# An antibody interface on a plant U-box domain

A loop glutamate, its negative charge met by an antibody arginine, marked the modelled binding site on the U-box domain of Arabidopsis thaliana U-box domain-containing protein 33. The binder was an antibody Fv.

Target sequence: IAPPYFICPIFQEVMQDPHVAADGFTYEAEAIRAWLDSEHDTSPMTNVKLSHTSLIANHALRSAIQEWLQHHL

Starting design: VH: QVQLVQSGAEVKKPGASVKVSCKAFGYNFLQYSMHWVRQAPGQGLEWVGWISALIGNTNYAQKFQGRVTMTRDTSISTAYMELSRLRSDDTAVYYCARLTQRKSVSSIWGQGTMVTVSS VL: DIQMTQSPSSVSASVGDRVTIACRASESVSKFLNWYQQRPGKAPQLLIYAASNLASGVPSRFSGSGSGTDFTLTINSLQPEDFATYYCQQGGLGRYTFGGGTKLEIK

Predicted starting complex, target first:
Amino acid sequence: IAPPYFICPIFQEVMQDPHVAADGFTYEAEAIRAWLDSEHDTSPMTNVKLSHTSLIANHALRSAIQEWLQHHL
Amino acid sequence: QVQLVQSGAEVKKPGASVKVSCKAFGYNFLQYSMHWVRQAPGQGLEWVGWISALIGNTNYAQKFQGRVTMTRDTSISTAYMELSRLRSDDTAVYYCARLTQRKSVSSIWGQGTMVTVSS
Amino acid sequence: DIQMTQSPSSVSASVGDRVTIACRASESVSKFLNWYQQRPGKAPQLLIYAASNLASGVPSRFSGSGSGTDFTLTINSLQPEDFATYYCQQGGLGRYTFGGGTKLEIK
């Protein structure tokens, strides 16, 4: 059974490039960038205004996702 | 070759249920959600819902809530949609589709399954 | 659910014409807007993703634009194979909606 935190809340797909936003949630990089580029400055999860728009790559989660998919092919 | 292959056409009476299958080939089934979209004869496309292949959680359009159940079997890369309490206005072609908003991934549609509900 | 309004519902045009189809969302969908082409008797095919990006194999005469609530699909120099029905589709935050469709007919 796969962990639910492997799934992007925006795309509803397994993340390939997970990034953490200012709200502390992890999203697919492409999804959260598109969200922010369209004049949204709020969290997709909470609708609360974000304190900043910087994103941080979540390398550990990316590795965990890739390892899990490999073992379940 | 990436493709989705659906079960064959169904004829049902009002009040019955139908279960349509959709088998995926050529990509990692667990990576993406599977969507179901229907199209009544001469009408537009209508989203029914999706199921996450990885987790099995679902999201249904409000119109179908309470009548649709989506499941999947990850061991055979197959998704299912069951629609209950059928009415004549449920007559449509039902498509499974891998719909994605990723810039590097194409959408993939099954061939469609005609479900006819007649009294 | 977010309503998607397409206009016009149908359009007649000649080969070589420029056609513009509009799609309006009831609330912002960011750039999460796709366009599909559907020929009679066939499954839909992706044409434009993320508002403005051509899907693989789609001719450059097709273009998309917009963000937020207002989107357009433009077809420059119509070809005989372009006569089909076009749908916009939003998919933000895991809930999907199709527009009502625009039927493009030969004049």
């Amino acid at each position: 059974i796969a962990p639910p935190y492997f799934i992007c809340p925006i795309f509803q797909e397994v993340m390939q490039d997970p990034h953490v936003a200012a709200d502390g949630f992890t999203y697919e990089a492409e999804a959260i960038r598109a969200w922010l580029d369209s004049e949204h400055d709020t969290s997709p999860m909470t609708n609360v205004k974000l304190s900043h728009t910087s994103l941080i790559a979540n390398h550990a989660l990316r590795s965990a996702i890739q390892e899990w998919l490999q073992h379940h092919l | 070759q990436v493709q989705l292959v659906q079960s064959g056409a169904e004829v049902k009476k009002p009040g019955a249920s139908v279960k349509v299958s959709c088998k995926a080939f050529g990509y990692n089934f667990l990576q993406y959600s599977m969507h179901w979209v229907r199209q009544a004869p001469g009408q537009g496309l209508e989203w029914v819902g999706w199921i996450s292949a990885l987790i099995g959680n679902t999201n249904y359009a409000q119109k179908f809530q309470g009548r649709v159940t989506m499941t999947r079997d990850t061991s055979i890369s197959t998704a299912y949609m069951e629609l209950s309490r059928l009415r004549s206005d449920d007559t449509a072609v039902y498509y499974c589709a891998r719909l994605t908003q990723r810039k590097s991934v194409s959408s993939i549609w099954g061939q469609g399954t005609m479900v006819t509900v007649s009294s | 659910d977010i309503q998607m309004t397409q206009s016009p519902s149908s359009v007649s045009a000649s080969v070589g014409d420029r056609v513009t189809i509009a799609c309006r969302a009831s609330e912002s969908v960011s750039k999460f807007l796709n366009w599909y082409q559907q020929r009679p008797g066939k499954a839909p095919q992706l044409l434009i993703y993320a508002a403005s990006n051509l899907a693989s194999g789609v001719p450059s005469r097709f273009s998309g634009s917009g963000s937020g609530t207002d989107f357009t699909l433009t077809i420059n120099s119509l070809q005989p194979e372009d006569f089909a029905t076009y749908y916009c589709q939003q998919g933000g935050l895991g809930r999907y909606t199709f527009g009502g469709g625009t039927k493009l007919e030969i004049k």

Every structure here was predicted, and every binding outcome was computed from its interface rather than measured. Residues are numbered sequentially along each chain.

That glutamate, target E13, formed a salt bridge with heavy-chain R102 and a hydrogen bond with heavy-chain T100. Heavy-chain L54 lay among target A2, F6, I7, V14 and W68, while light-chain F32 and L93 covered target I10. In each round, a script edited the best design so far, called the template.

## The heavy-chain loops and light-chain CDR3

Round 1 made heavy-chain Q31L, I55N and K103P. Q31 had shared a backbone hydrogen bond with target V14, I55 had touched target P4, and K103 had bonded through its backbone to target E30. Predicted affinity held level, and the template stayed. L31 added packing against target V14 and L69, but N55 made little contact and proline, lacking an amide hydrogen, lost the E30 bond. Gains and losses may have cancelled.

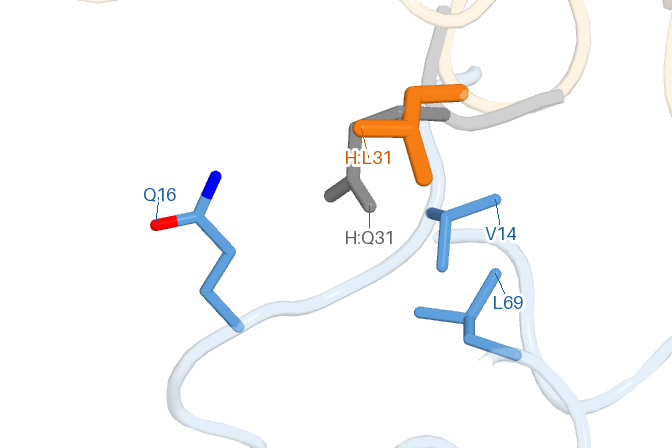
Heavy-chain Q31L near target V14, Q16 and L69, with the old side chain gray, the new one orange and target residues blue. These views use one predicted model apiece and draw its polar contacts as dashes; the text goes by what most predictions agree on, which may be fewer bonds.

Round 2 made light-chain G92K, at a glycine with no lasting target contact. Predicted affinity rose, and K92 entered the template. The lysine lay against target W35, although some heavy-chain contacts faded. Its methylene groups probably covered ring surface that glycine could not reach.

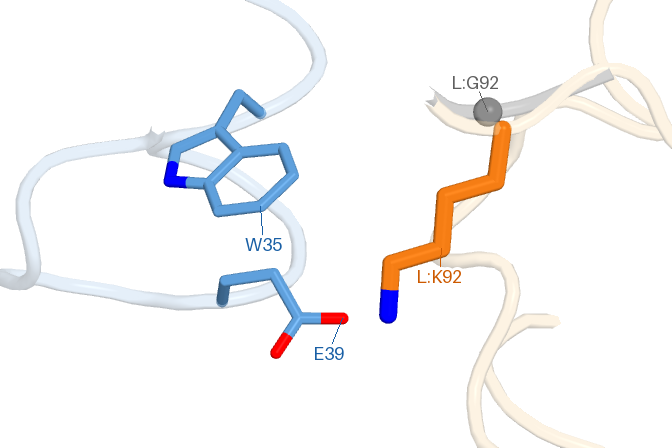
Light-chain G92K beside target W35 and E39.

Round 3 combined heavy-chain Q31E, I55N and S107P. In this template Q31 only grazed target V14, M15, Q16 and L69; I55 met target P4 and I7, and S107 had no steady partner. Predicted binding was about the same, so nothing was kept. E31 hydrogen-bonded to target Q16 and reached L69, perhaps offsetting the packing that N55 gave up. P107 remained unengaged.

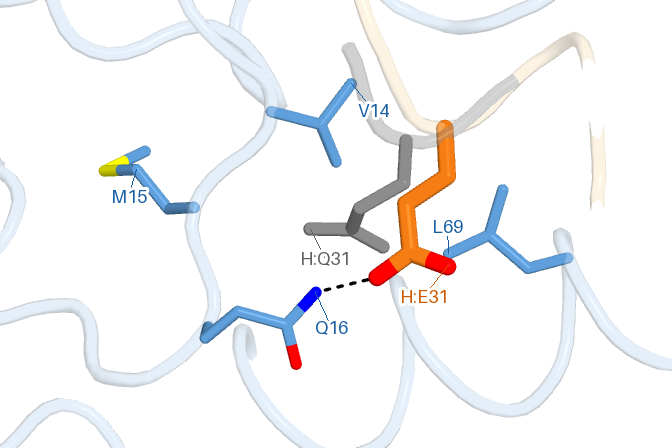
Heavy-chain Q31E with target V14, M15, Q16 and L69.

Round 4 paired heavy-chain W50Y with light-chain L93M. The tryptophan had rested on target Q12, the leucine on target I10 and W35. Predicted affinity hardly moved, and the template stood. Y50 still covered Q12 and added a hydrogen bond, while M93 met target P9, I10 and P44 and made a backbone bond to I10. Both edits preserved side-chain character, which may explain the tolerance.

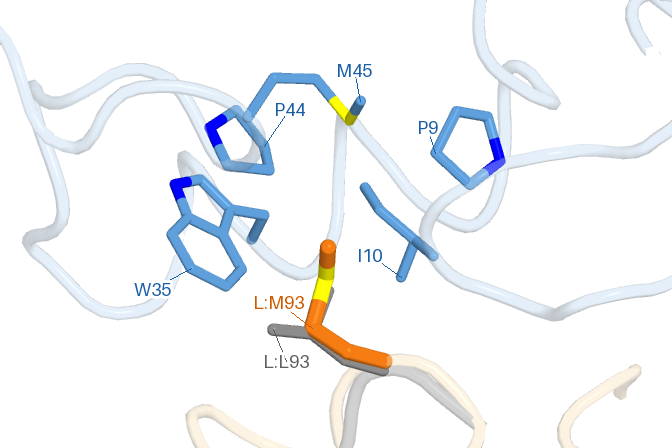
Light-chain L93M among target P9, I10, W35 and P44.

Round 5 made heavy-chain W50S and L99H, replacing the ring over target Q12 and a leucine that brushed target E13. The pair was predicted to impair binding and was dropped. S50 had no steady contact, and H99 stayed marginal. Since tyrosine had been tolerated, losing the aromatic ring was the likelier cause.

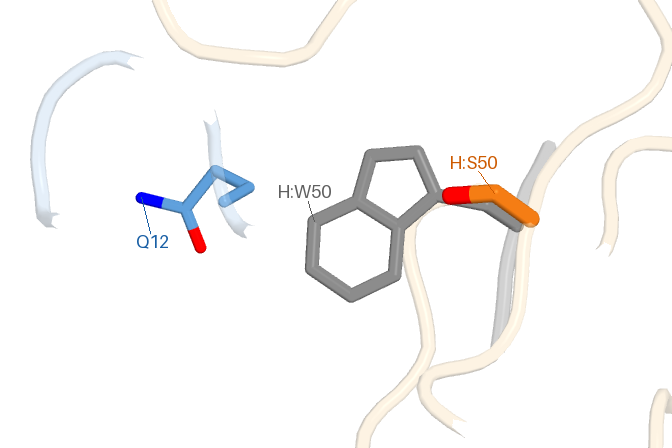
Heavy-chain W50S beside target Q12.

Round 6 brought heavy-chain Q31L, Y32F and I55S. Q31 and Y32 had sat loosely near target Q16, while I55 met target P4 and I7. Predicted affinity was little changed, leaving the template in place. L31 engaged target V14 and L69, and F32 leaned on target E13, but the small S55 made only faint contact. Packing had apparently shifted between loops without net benefit.

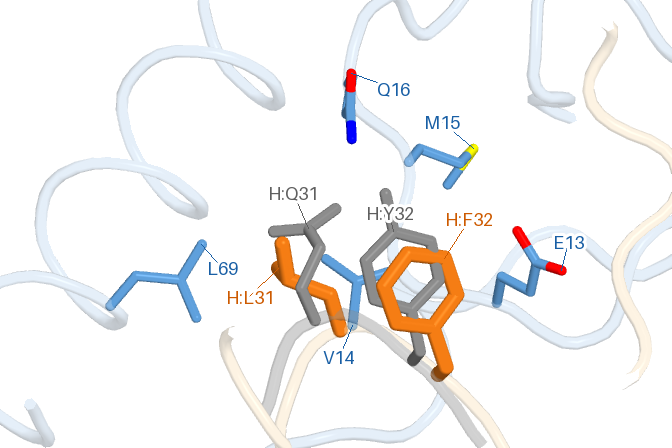
Heavy-chain Q31L and Y32F with target E13, V14, Q16 and L69.

## Around target I7, Q12 and E13

Round 7 joined heavy-chain S52I and I55N to light-chain R95T. S52 had skimmed target I7, I55 had contacted target P4 and I7, and R95 had no regular partner. Predicted affinity rose, and all three edits were carried forward. I52 spanned target I7 and Q12, N55 made little contact, and T95 had no steady partner. Heavy-chain Q31 and Y32 also settled against the target. The larger nonpolar side chain at 52 was a plausible cause, though it was not tested alone.

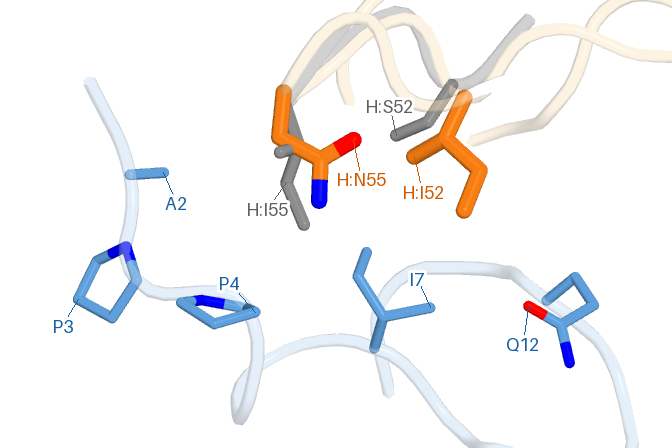
Heavy-chain S52I and I55N near target P4, I7 and Q12.

Round 8 tested heavy-chain Y32F alone, where tyrosine lay against target E13. The edit was predicted to be neutral and was not retained. Phenylalanine kept the contact, suggesting that the hydroxyl contributed little.

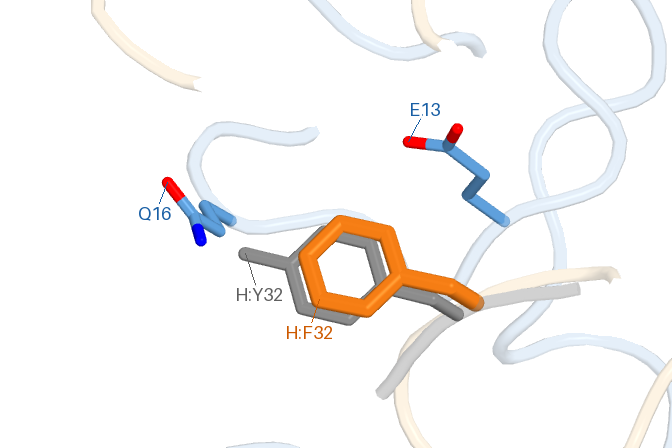
Heavy-chain Y32F beside target E13 and Q16.

Round 9 replaced the same ring over target E13 through heavy-chain Y32N. Predicted affinity fell slightly, so tyrosine stayed. N32 scarcely reached E13, and heavy-chain T100 lost its bond to that glutamate, though other hydrogen bonds appeared. A ring probably suited the glutamate's methylene groups better than a short amide did.

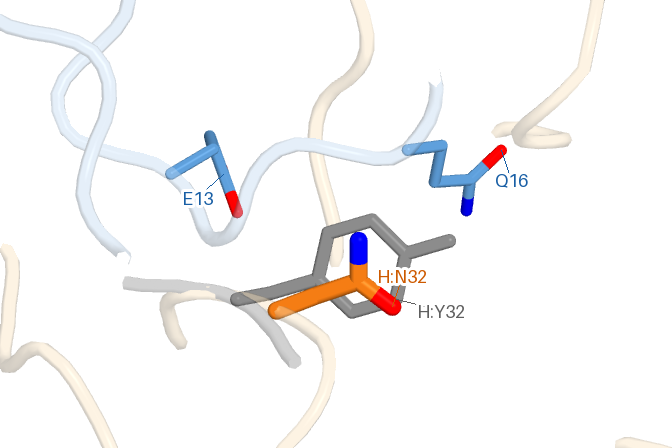
Heavy-chain Y32N beside target E13 and Q16.

Round 10 made heavy-chain Q31L, I52Q and S106P. Q31 had met target L69 and the V14 backbone, I52 had covered target I7 and Q12, and S106 had no stable contact. With predicted affinity level, the template remained. L31 added packing against V14, and P106 stayed unengaged. Q52 retained I7 and hydrogen-bonded to Q12, so reach may have mattered more there than strict hydrophobicity.

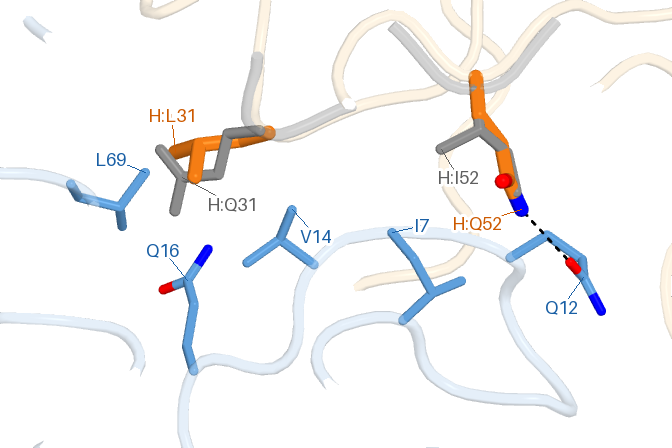
Heavy-chain Q31L and I52Q with target I7, Q12, V14 and L69.

## The flanks at target W35 and L69

Round 11 combined heavy-chain L99R with light-chain S30R and Y96L. The old residues had made only glancing contacts: L99 with target E13, S30 with target W35 and S38, and Y96 with target F11. Predicted affinity fell sharply, and the edits were discarded. R30 engaged target W35, S38 and H40, but R99 formed no salt bridge and L96 lost touch. Heavy-chain Y32 and S33 also lost their holds on target E13 and Q12. A bulky charge at 99 or the missing ring at 96 may have unsettled the neighbouring loops.

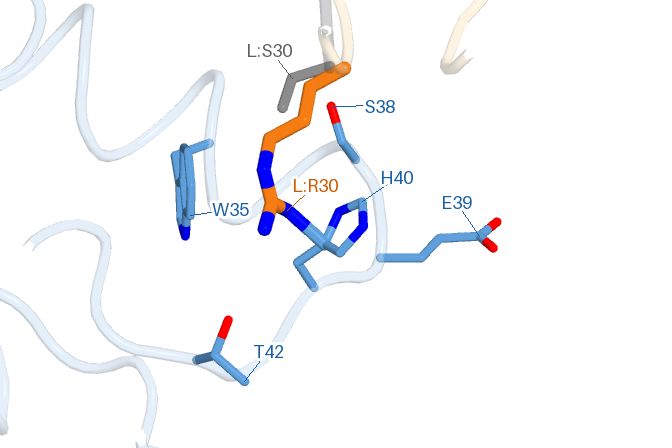
Light-chain S30R near target W35, S38 and H40.

Round 12 made heavy-chain N28V and Q31S. N28 had brushed target L69 and L73, while Q31 met target L69 and the V14 backbone. Predicted binding stayed much the same, and neither edit was kept. V28 reached L73, and S31 traded packing against L69 for V14 while preserving the backbone bond. Losing the bond from heavy-chain T100 to target E13 may have offset any gain.

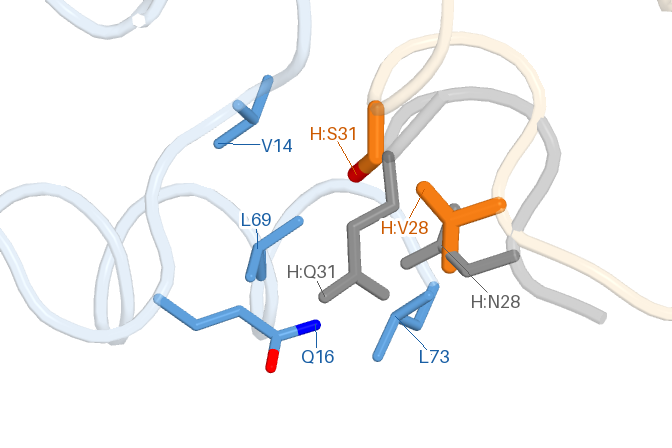
Heavy-chain N28V and Q31S with target V14, L69 and L73.

Round 13 paired heavy-chain Q31L with light-chain S30I. The glutamine had contacted target V14 and L69; the serine had hovered by target W35 and S38. The pair was predicted to improve binding and joined the template. L31 kept the backbone bond and nestled against V14 and L69, while I30 covered target W35 and H40. Light-chain K31 gained a salt bridge to target D37, and light-chain Y96 a hydrogen bond to target Q12. Earlier combinations containing Q31L had been neutral, which pointed toward the nonpolar packing of I30 without isolating it.

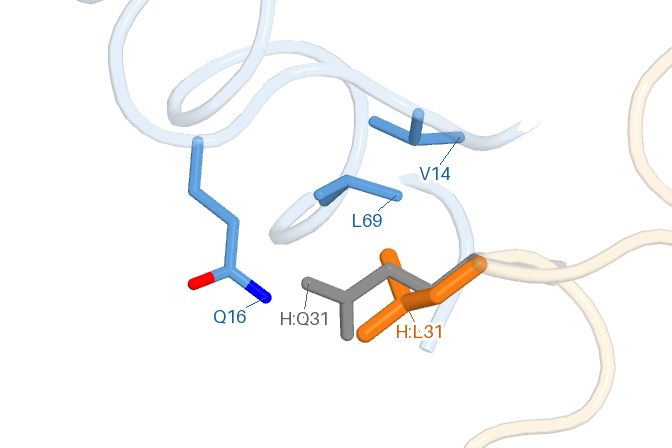
Heavy-chain Q31L with target V14, Q16 and L69.

Round 14 made light-chain G91Y, K92M and Y96T. G91 had grazed target I10, K92 had lain along target W35, and Y96 had bonded to target Q12. Predicted affinity fell, and the template was retained. M92 still met W35 and Y91 added little, but T96 lost Q12, as did heavy-chain I52. Weaker contact with that glutamine was a likely cause, although replacing glycine could also have strained the loop.

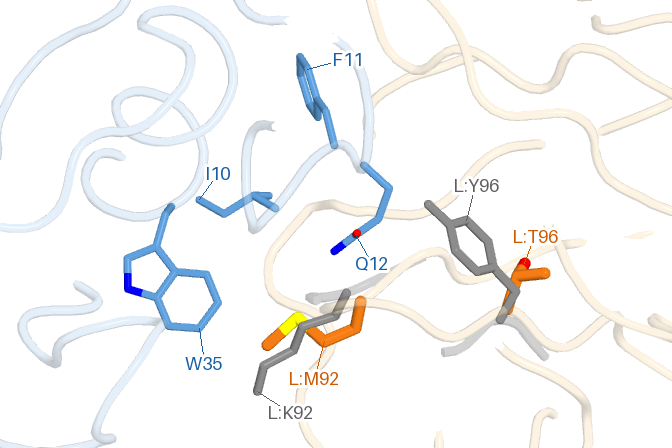
Light-chain K92M and Y96T with target I10, F11, Q12 and W35.

Round 15 made heavy-chain L31I and I52S with light-chain I30S. These positions had covered target V14 and L69, I7 and Q12, and W35 and H40, respectively. The set was predicted to impair binding and was not adopted. I31 lost L69, S52 only skimmed I7, and S30 hydrogen-bonded to target S38 and H40. The new polar contacts apparently did not repay the lost packing.

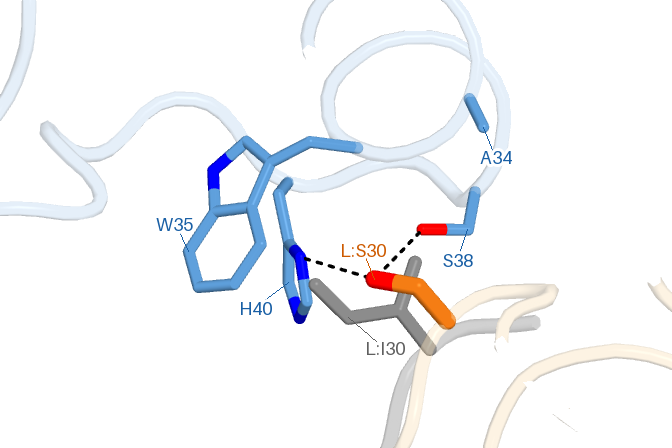
Light-chain I30S near target A34, W35, S38 and H40.

## Heavy-chain CDR1 and CDR2

Round 16 introduced heavy-chain N28I, Y32F and N57D. N28 had just reached target L73, Y32 had rested on target E13, and N57 had no persistent contact. Predicted affinity rose slightly, making this the template. I28 and the neighbouring heavy-chain L30 both met L73, F32 kept E13, and D57 remained unengaged. Because Y32F alone had been neutral, nonpolar contact with L73 seemed the best explanation.

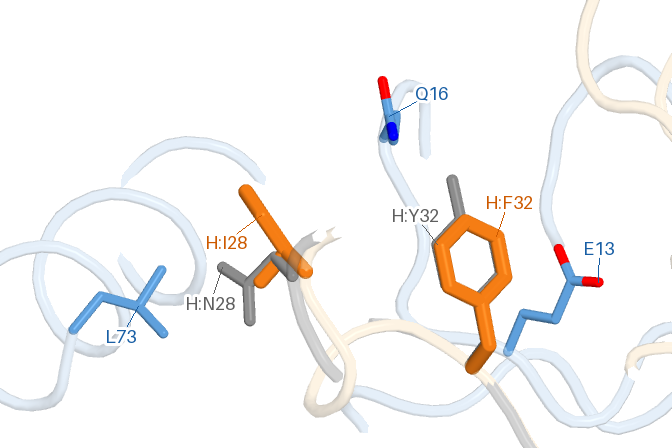
Heavy-chain N28I and Y32F with target E13, Q16 and L73.

Round 17 made heavy-chain L31E, F32Y and I52S. L31 had engaged target V14 and L69, F32 target E13, and I52 target I7 and Q12. Predicted affinity fell, so the template stood. E31 kept those contacts and added a bond to target Q16, and Y32 still met E13, but S52 gave up its packing. As in round 15, serine at 52 accompanied loss of the bond from light-chain Y96 to target Q12, making it the leading suspect.

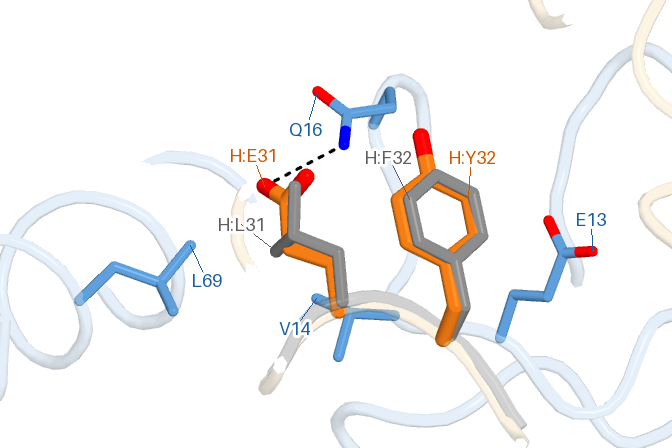
Heavy-chain L31E and F32Y with target E13, V14, Q16 and L69.

## The whole interface

The round 16 design was the best overall, with a confidently modelled interface and predicted affinity far above the start. It carried heavy-chain N28I, Q31L, Y32F, S52I, I55N and N57D, and light-chain S30I, G92K and R95T.

Final design: VH: QVQLVQSGAEVKKPGASVKVSCKAFGYIFLLFSMHWVRQAPGQGLEWVGWIIALNGDTNYAQKFQGRVTMTRDTSISTAYMELSRLRSDDTAVYYCARLTQRKSVSSIWGQGTMVTVSS VL: DIQMTQSPSSVSASVGDRVTIACRASESVIKFLNWYQQRPGKAPQLLIYAASNLASGVPSRFSGSGSGTDFTLTINSLQPEDFATYYCQQGKLGTYTFGGGTKLEIK

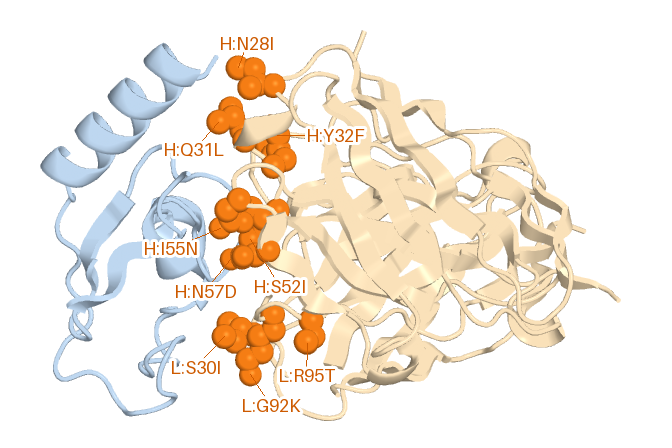
The final complex, with the target pale blue, the binder pale orange and side chains that differ from the start as orange spheres.

The predictions favored a polar centre surrounded by nonpolar packing. Heavy-chain T100 and R102 held target E13, R102 also paired with target E28, and heavy-chain L54 covered the patch around target I7, though none of these was varied. Near target Q12 and E13, the preferred designs had aromatic rings at heavy-chain 32 and 50, tyrosine at light-chain 96, and a heavy-chain 52 side chain long enough to span target I7 and Q12.

On the flanks, the models favored aliphatic residues at heavy-chain 28 and 31 against target L73, V14 and L69, with isoleucine at light-chain 30 and a long side chain at light-chain 92 against target W35. They argued against serine at heavy-chain 50 or 52, asparagine at heavy-chain 32, histidine or arginine at heavy-chain 99, and removal of light-chain Y96, although most of these warnings came from combined edits.